The starting design was an 86-residue minibinder that laid its second and third helices against a DUF6968 domain-containing protein from Phenylobacterium.

Target: MTTPAIAERIFESPDGPVRLQIFPPQPDGQDWRCDYEIEGLSGEGQGHGMGVDGLQALYNALQGAHIKLLMSEHGRTGRLTWLEQTDLTLPLPAYLTADDVRASPPV

Starting binder: MEYKLEDLSKEELIELLKILLEIAEEEGDEHLIKILKRMIKNAKKQRLYNLYIVADFIISYMEYKYKDYGEYISEIIDKIIEKIKQ

A model of the two together, with the target as the first chain:
Amino acid sequence: MTTPAIAERIFESPDGPVRLQIFPPQPDGQDWRCDYEIEGLSGEGQGHGMGVDGLQALYNALQGAHIKLLMSEHGRTGRLTWLEQTDLTLPLPAYLTADDVRASPPV
Amino acid sequence: MEYKLEDLSKEELIELLKILLEIAEEEGDEHLIKILKRMIKNAKKQRLYNLYIVADFIISYMEYKYKDYGEYISEIIDKIIEKIKQ
Repeated sequence: MTTPAIAERIFESPDGPVRLQIFPPQPDGQDWRCDYEIEGLSGEGQGHGMGVDGLQALYNALQGAHIKLLMSEHGRTGRLTWLEQTDLTLPLPAYLTADDVRASPPV
Repeated sequence: MEYKLEDLSKEELIELLKILLEIAEEEGDEHLIKILKRMIKNAKKQRLYNLYIVADFIISYMEYKYKDYGEYISEIIDKIIEKIKQ
């Protein structure tokens, strides 16, 4: 993708930096789509949010990215941080908490 | 043929969550049961795309935690979605 990101955040992890990039929301049929990419996670670091407009798509992309970060190996074990805190300062859907997402197996 | 969660209506997503709850109950996964019950109880008040995000989270959780049972949860989910659509 050659379109520049509109925002990014770099998180601290034991395996090096984790980089979230948010891309411009774009029309997708009758709805909107906002892509994001996360570098530094194993597996699939790509995803998107959908919405009825660009703001909803953007907001939902942030929520989806937040969930992927919290579900990662280091997110689940409290080793993924931003500004040295496990509060990554990203949104979540109503009725879903960070602790719900982090439900880590014993290490 | 693969189906996407994005193609489900709100009612179809709620039905999917109920089936995922049955799976969580069969596995005895009390953490996931708690989350699913809360989401289903509040599902009619949620916007469609919020339910999509929650469903995607639950499926990813199951793919991570239940992979030791030798199943590809995504293929099972695809079959469930196919049944819900018809």

On the binder's second helix, His31, Ile35 and Arg38 gathered around the target's Asp100, while Met39 and Asn42 met its Tyr95. The third helix ran from the target's Met50 to its Pro105, setting binder Phe57 among nonpolar side chains. All structures and outcomes here were computed, not measured.

What lysine 65 to phenylalanine produced was much tighter predicted binding. The lysine had made no lasting contact, whereas the ring lay against the target's Arg76, Ser104 and Pro105, probably burying previously exposed surface. This candidate became the incumbent, the design to beat.

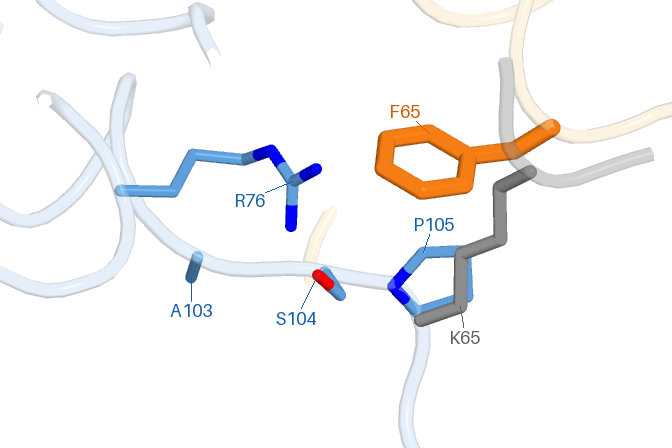
Lysine 65 to phenylalanine, with the old side chain gray, the new one orange, and target Arg76, Ser104 and Pro105 blue. In every panel, a dashed line is a polar contact in that particular model; the text follows the consensus of the predictions, so the two can differ.

Isoleucine 35 to leucine, with tyrosine 66 to serine, appeared in the model to impair binding severely. Leucine still touched the target's Asp100 and added Leu96, while position 66 remained away from the interface. Some neighbouring contacts faded, but the large drop had no clear explanation.

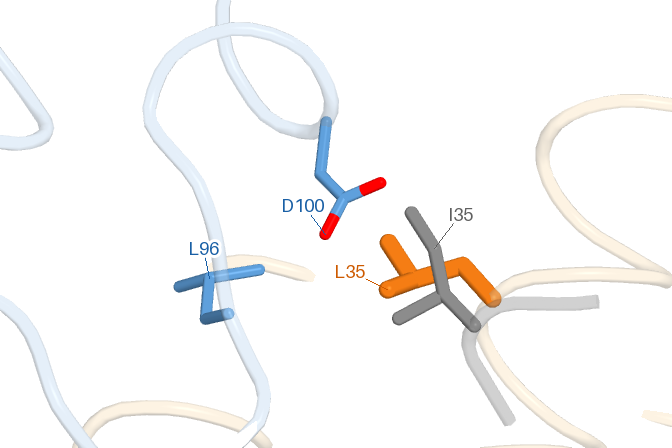
Isoleucine 35 to leucine, beside target Leu96 and Asp100.

Engineered into the incumbent, aspartate 29 to histidine and arginine 38 to histidine greatly loosened predicted binding. No reliable placement emerged. Arginine had formed a salt bridge with the target's Asp100 and hydrogen-bonded to its Tyr95 backbone, a hard job for a shorter, mostly neutral histidine, though either swap could have contributed.

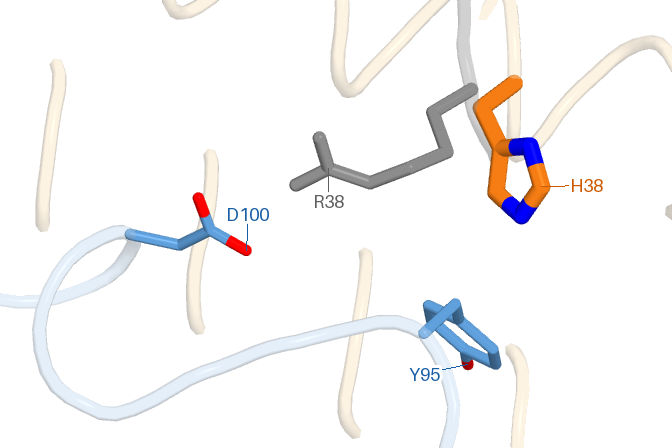
Arginine 38 to histidine, beside target Tyr95 and Asp100.

The candidate combining glutamate 6 to alanine, arginine 38 to methionine and tyrosine 61 to phenylalanine was predicted to be a far weaker binder. Its position was uncertain. The swaps removed the groups that bonded to the target's His48, Tyr95 and Asp100, plus the hydroxyl of a ring touching Pro105, so blame could not be assigned.

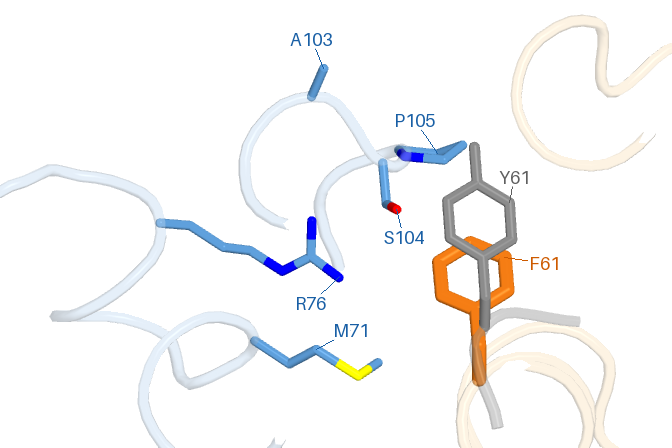
Tyrosine 61 to phenylalanine, near target Met71, Ser104 and Pro105.

What tyrosine 49 to lysine and asparagine 50 to glutamate produced was tighter modelled binding. Lysine replaced a hydrogen bond to the target's Asp31 with a salt bridge. Glutamate, where asparagine had only grazed the target, rested against Pro93 and hydrogen-bonded to Gln63 and the Ala94 backbone. Either gain may have helped, and both swaps were kept.

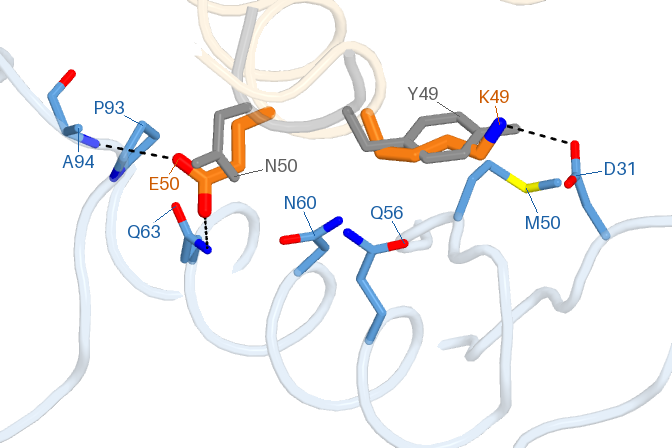
Tyrosine 49 to lysine and asparagine 50 to glutamate, near target Asp31, Gln63, Pro93 and Ala94.

Aspartate 29 to histidine, asparagine 42 to isoleucine and phenylalanine 65 to glutamate together appeared to impair computed binding badly. The model found no dependable arrangement. Putting a charge where the ring had covered the target's Pro105 was a plausible cause, but the other swaps also altered residues touching its Pro105 and Tyr95.

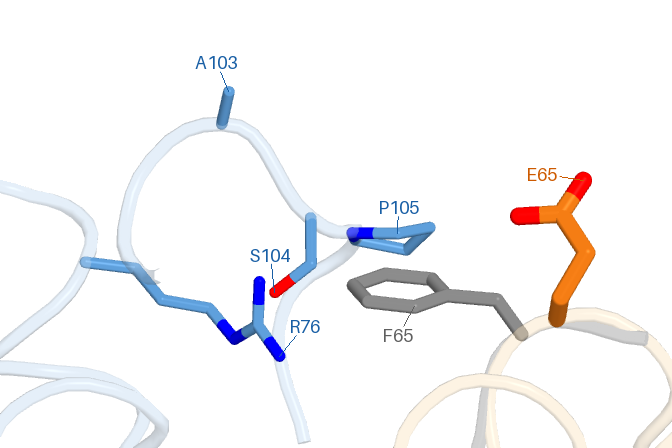
Phenylalanine 65 to glutamate, near target Arg76, Ser104 and Pro105.

Introducing histidine 31 to leucine and glutamine 46 to phenylalanine sharply loosened predicted binding. This candidate could not be placed with confidence. The original residues had hydrogen-bonded to the target's backbone at Asp100 and Ala94, respectively, which neither nonpolar side chain could do.

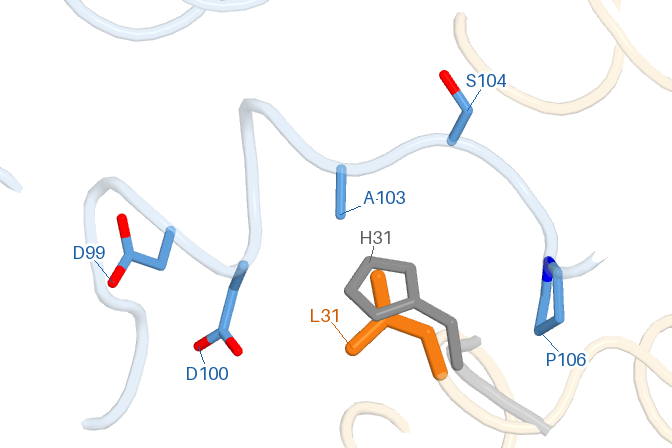
Histidine 31 to leucine, laid onto the earlier design's pose near target Asp100, Ala103 and Pro106.

The arginine 38 to lysine variant was a weaker binder than the incumbent in the prediction. Lysine touched the target's Tyr95 but lost both the hydrogen bond to its backbone and the Asp100 salt bridge. Positive charge alone seemed insufficient: arginine's broad guanidinium group can serve several partners at once.

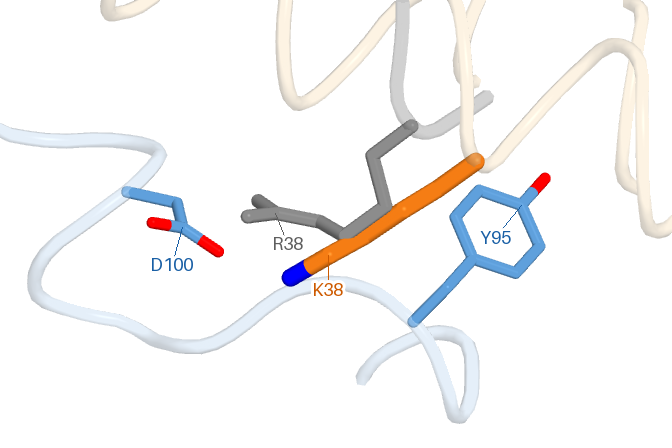
Arginine 38 to lysine, beside target Tyr95 and Asp100.

What phenylalanine 57 to methionine produced was far weaker predicted binding. The ring had nestled among the target's Ile67, Met71, Leu96 and Val101, and without it no trustworthy complex emerged. Methionine is also hydrophobic, so this pocket probably needed a ring's shape and rigidity too.

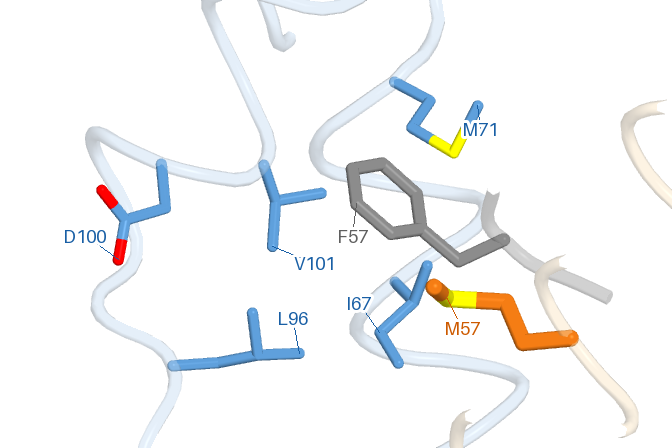
Phenylalanine 57 to methionine, among target Ile67, Met71, Leu96 and Val101.

Methionine 39 to phenylalanine, with asparagine 42 to glutamate, appeared to impair modelled binding. Both positions still met the target's Tyr95, and the ring added Ala94 and Leu96. However, binder Glu50 lost its hydrogen bond to the target's Gln63, so the broader contact may have come at a cost elsewhere.

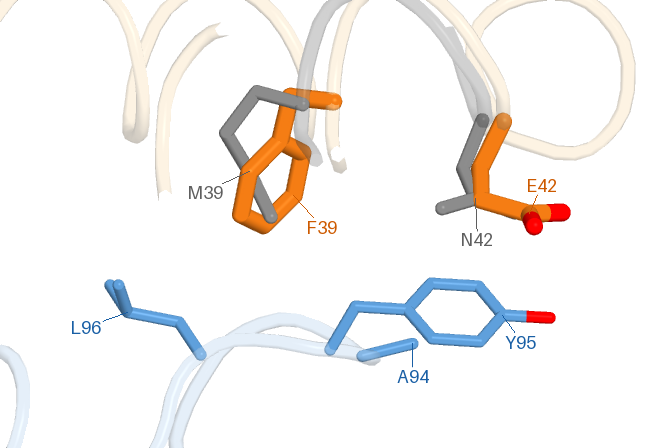
Methionine 39 to phenylalanine and asparagine 42 to glutamate, beside target Ala94, Tyr95 and Leu96.

Built into the incumbent, methionine 39 to valine and isoleucine 53 to valine tightened predicted binding. Position 39 let go of the target's Tyr95, while Val53 kept the target's Asn60 and Pro93 and added Gln63. Smaller side chains may have seated the helices better. Binder Glu50 lost its Gln63 bond here too, so that loss need not be decisive. Both swaps were carried forward.

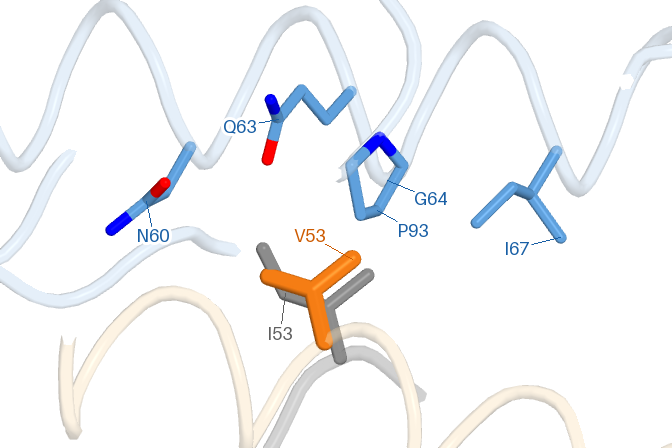
Isoleucine 53 to valine, near target Asn60, Gln63 and Pro93.

The tyrosine 61 to leucine variant was computed to be a much weaker binder. Leucine touched the target's Met71 and Ser104 instead of Pro105, and binder His31 lost the target's Pro106. Aromatic rings often stack well on proline, and that support probably mattered here.

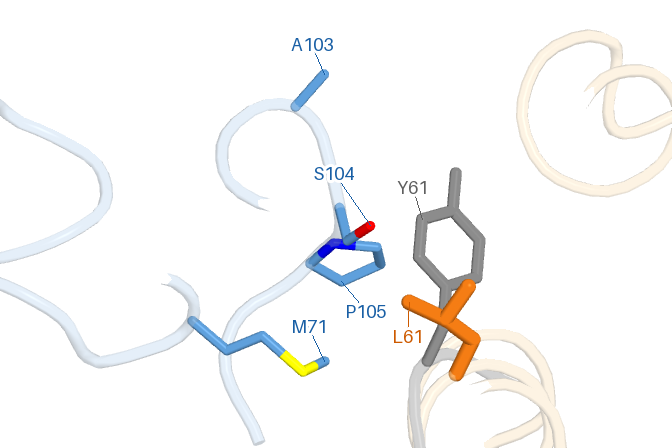
Tyrosine 61 to leucine, near target Met71, Ser104 and Pro105.

What leucine 5 to valine, lysine 41 to arginine and tyrosine 61 to leucine produced was far weaker predicted binding. Positions 5 and 41 had no persistent target contact before or after. Leu61 again missed the target's Pro105, touching only Met71, consistent with its effect alone.

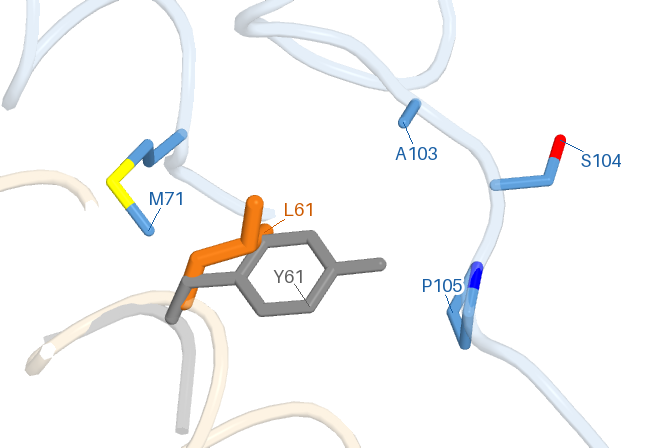
Tyrosine 61 to leucine in this combination, near target Met71 and Pro105.

Arginine 47 to proline, tyrosine 64 to methionine and isoleucine 80 to leucine appeared to improve computed binding. Position 64 traded a hydrogen bond to the target's Arg76 for nonpolar contact with Met71. Position 47 still only brushed the target's Gln56, and position 80 stayed clear. Binder Lys49 gained a backbone hydrogen bond with the target's Asn60, and binder Glu50 regained its Gln63 bond. The swaps' shares were unknown, and all entered the incumbent.

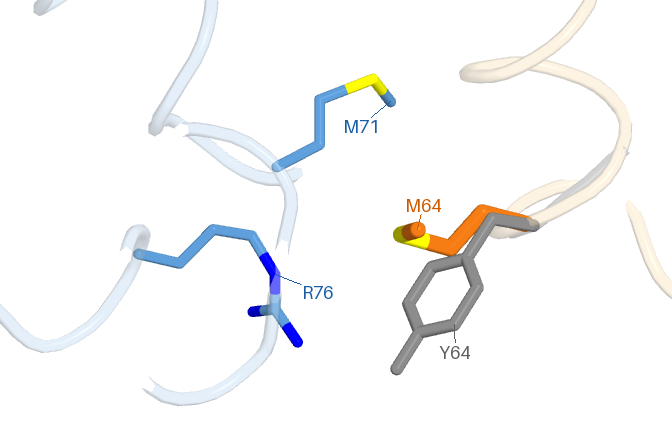
Tyrosine 64 to methionine, beside target Met71 and Arg76.

Added to the incumbent, glutamate 6 to arginine and glutamate 50 to threonine loosened predicted binding. Arginine left the target's His48 and Met50, pairing with Asp28 but approaching the like-charged Arg33. Threonine kept only the target's Pro93, apparently too short to bond with Gln63 and Ala94.

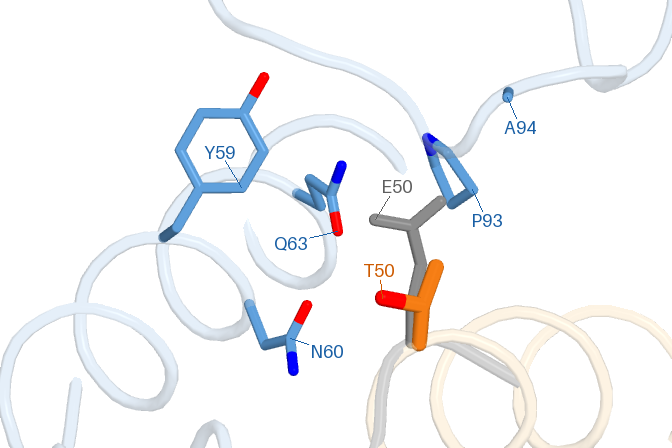
Glutamate 50 to threonine, near target Gln63, Pro93 and Ala94.

The candidate with glutamate 6 to aspartate and valine 53 to isoleucine was modelled as a weaker binder. Aspartate kept the hydrogen bond to the target's His48 but nestled against it less. Isoleucine added the target's Gly64, yet binder Lys49 lost its backbone bond with the target's Asn60, perhaps through crowding.

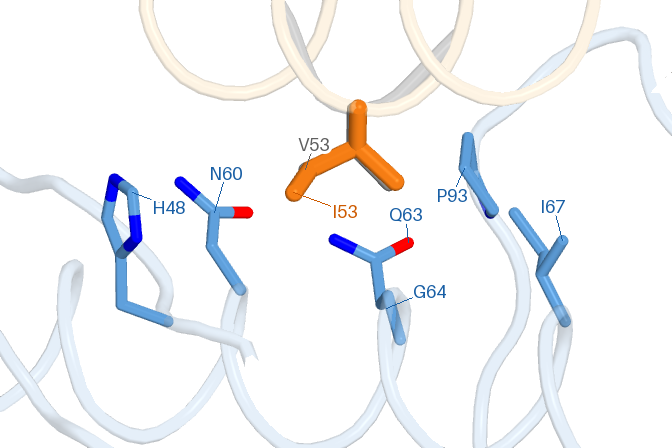
Valine 53 to isoleucine, near target Asn60, Gln63, Gly64 and Pro93.

What phenylalanine 57 to histidine produced was weaker predicted binding. Histidine touched the same target residues, Ile67, Met71, Leu96 and Val101, so contacts alone explained little. Its ring probably preserved the fit better than methionine had, while burying polar nitrogens in an oily pocket.

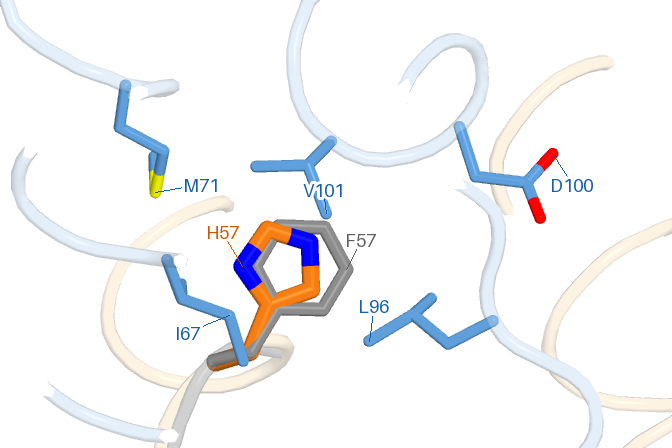
Phenylalanine 57 to histidine, among target Ile67, Met71, Leu96 and Val101.

Lysine 49 to tyrosine, with phenylalanine 65 to arginine, appeared to impair modelled binding. Tyrosine reduced the salt bridge with the target's Asp31 to a hydrogen bond, and the link to Asn60 vanished. Arginine kept the target's Pro105 but lost Ser104. Either loss could have mattered.

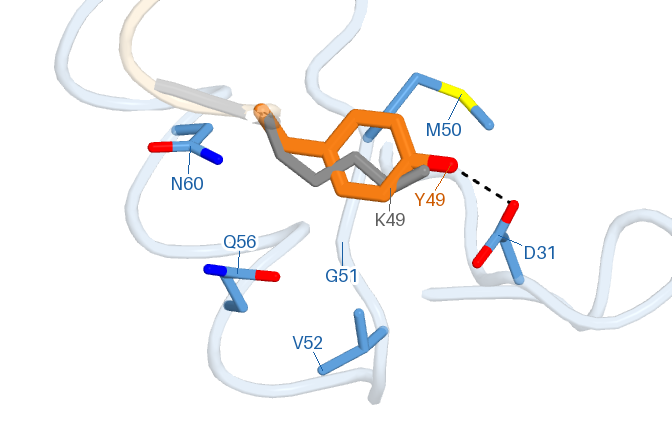
Lysine 49 to tyrosine, near target Asp31, Met50 and Asn60.

Placed in the incumbent, aspartate 29 to glutamate, glutamate 50 to alanine and methionine 64 to leucine greatly loosened predicted binding. Glu29 left the target's Pro105, Ala50 could not bond to its Gln63 or Ala94, and Leu64 only skimmed its Met71. The damage may have been cumulative.

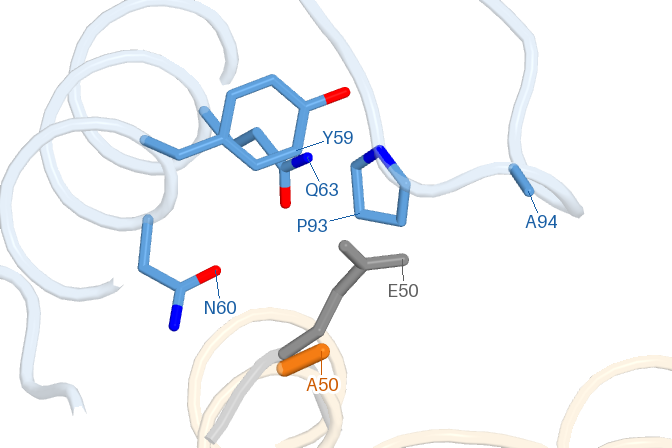
Glutamate 50 to alanine, near target Gln63, Pro93 and Ala94.

The best design overall was the incumbent carrying Val39, Pro47, Lys49, Glu50, Val53, Met64, Phe65 and Leu80. It was predicted to bind far better than the start, with a confidently modelled interface.

Final binder: MEYKLEDLSKEELIELLKILLEIAEEEGDEHLIKILKRVIKNAKKQPLKELYVVADFIISYMEMFYKDYGEYISEIIDKLIEKIKQ

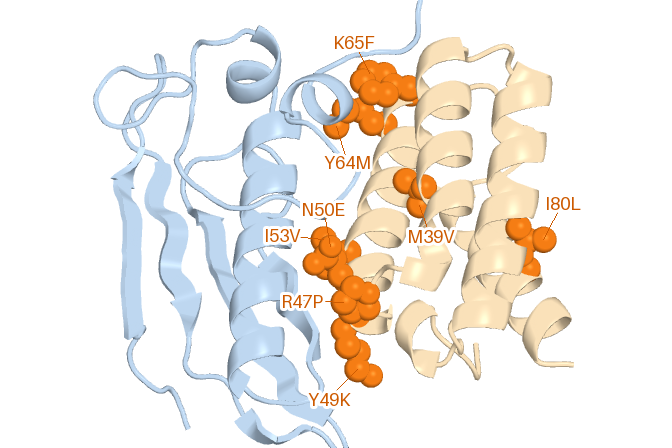
The final complex, target pale blue and binder pale orange, with side chains that differ from the start as orange spheres.

Single swaps gave the firmest lessons. The predictions favored phenylalanine at binder position 57 for the target's hydrophobic pocket, aromatic rings at 61 and 65 against the target's Pro105, and arginine at 38 to bridge its Asp100 and Tyr95 backbone.

Combined swaps suggested, less certainly, lysine at binder position 49 opposite the target's Asp31, glutamate at 50 for its Gln63 and Ala94, a compact valine at 53, and methionine at 64 beside its Met71. They also supported keeping the binder's hydrogen-bonding Glu6, His31 and Gln46. The predictions argued against losing the rings at binder positions 57 and 61, putting a polar ring in the pocket, or assuming that a similar side chain, such as lysine for Arg38, would do the same job.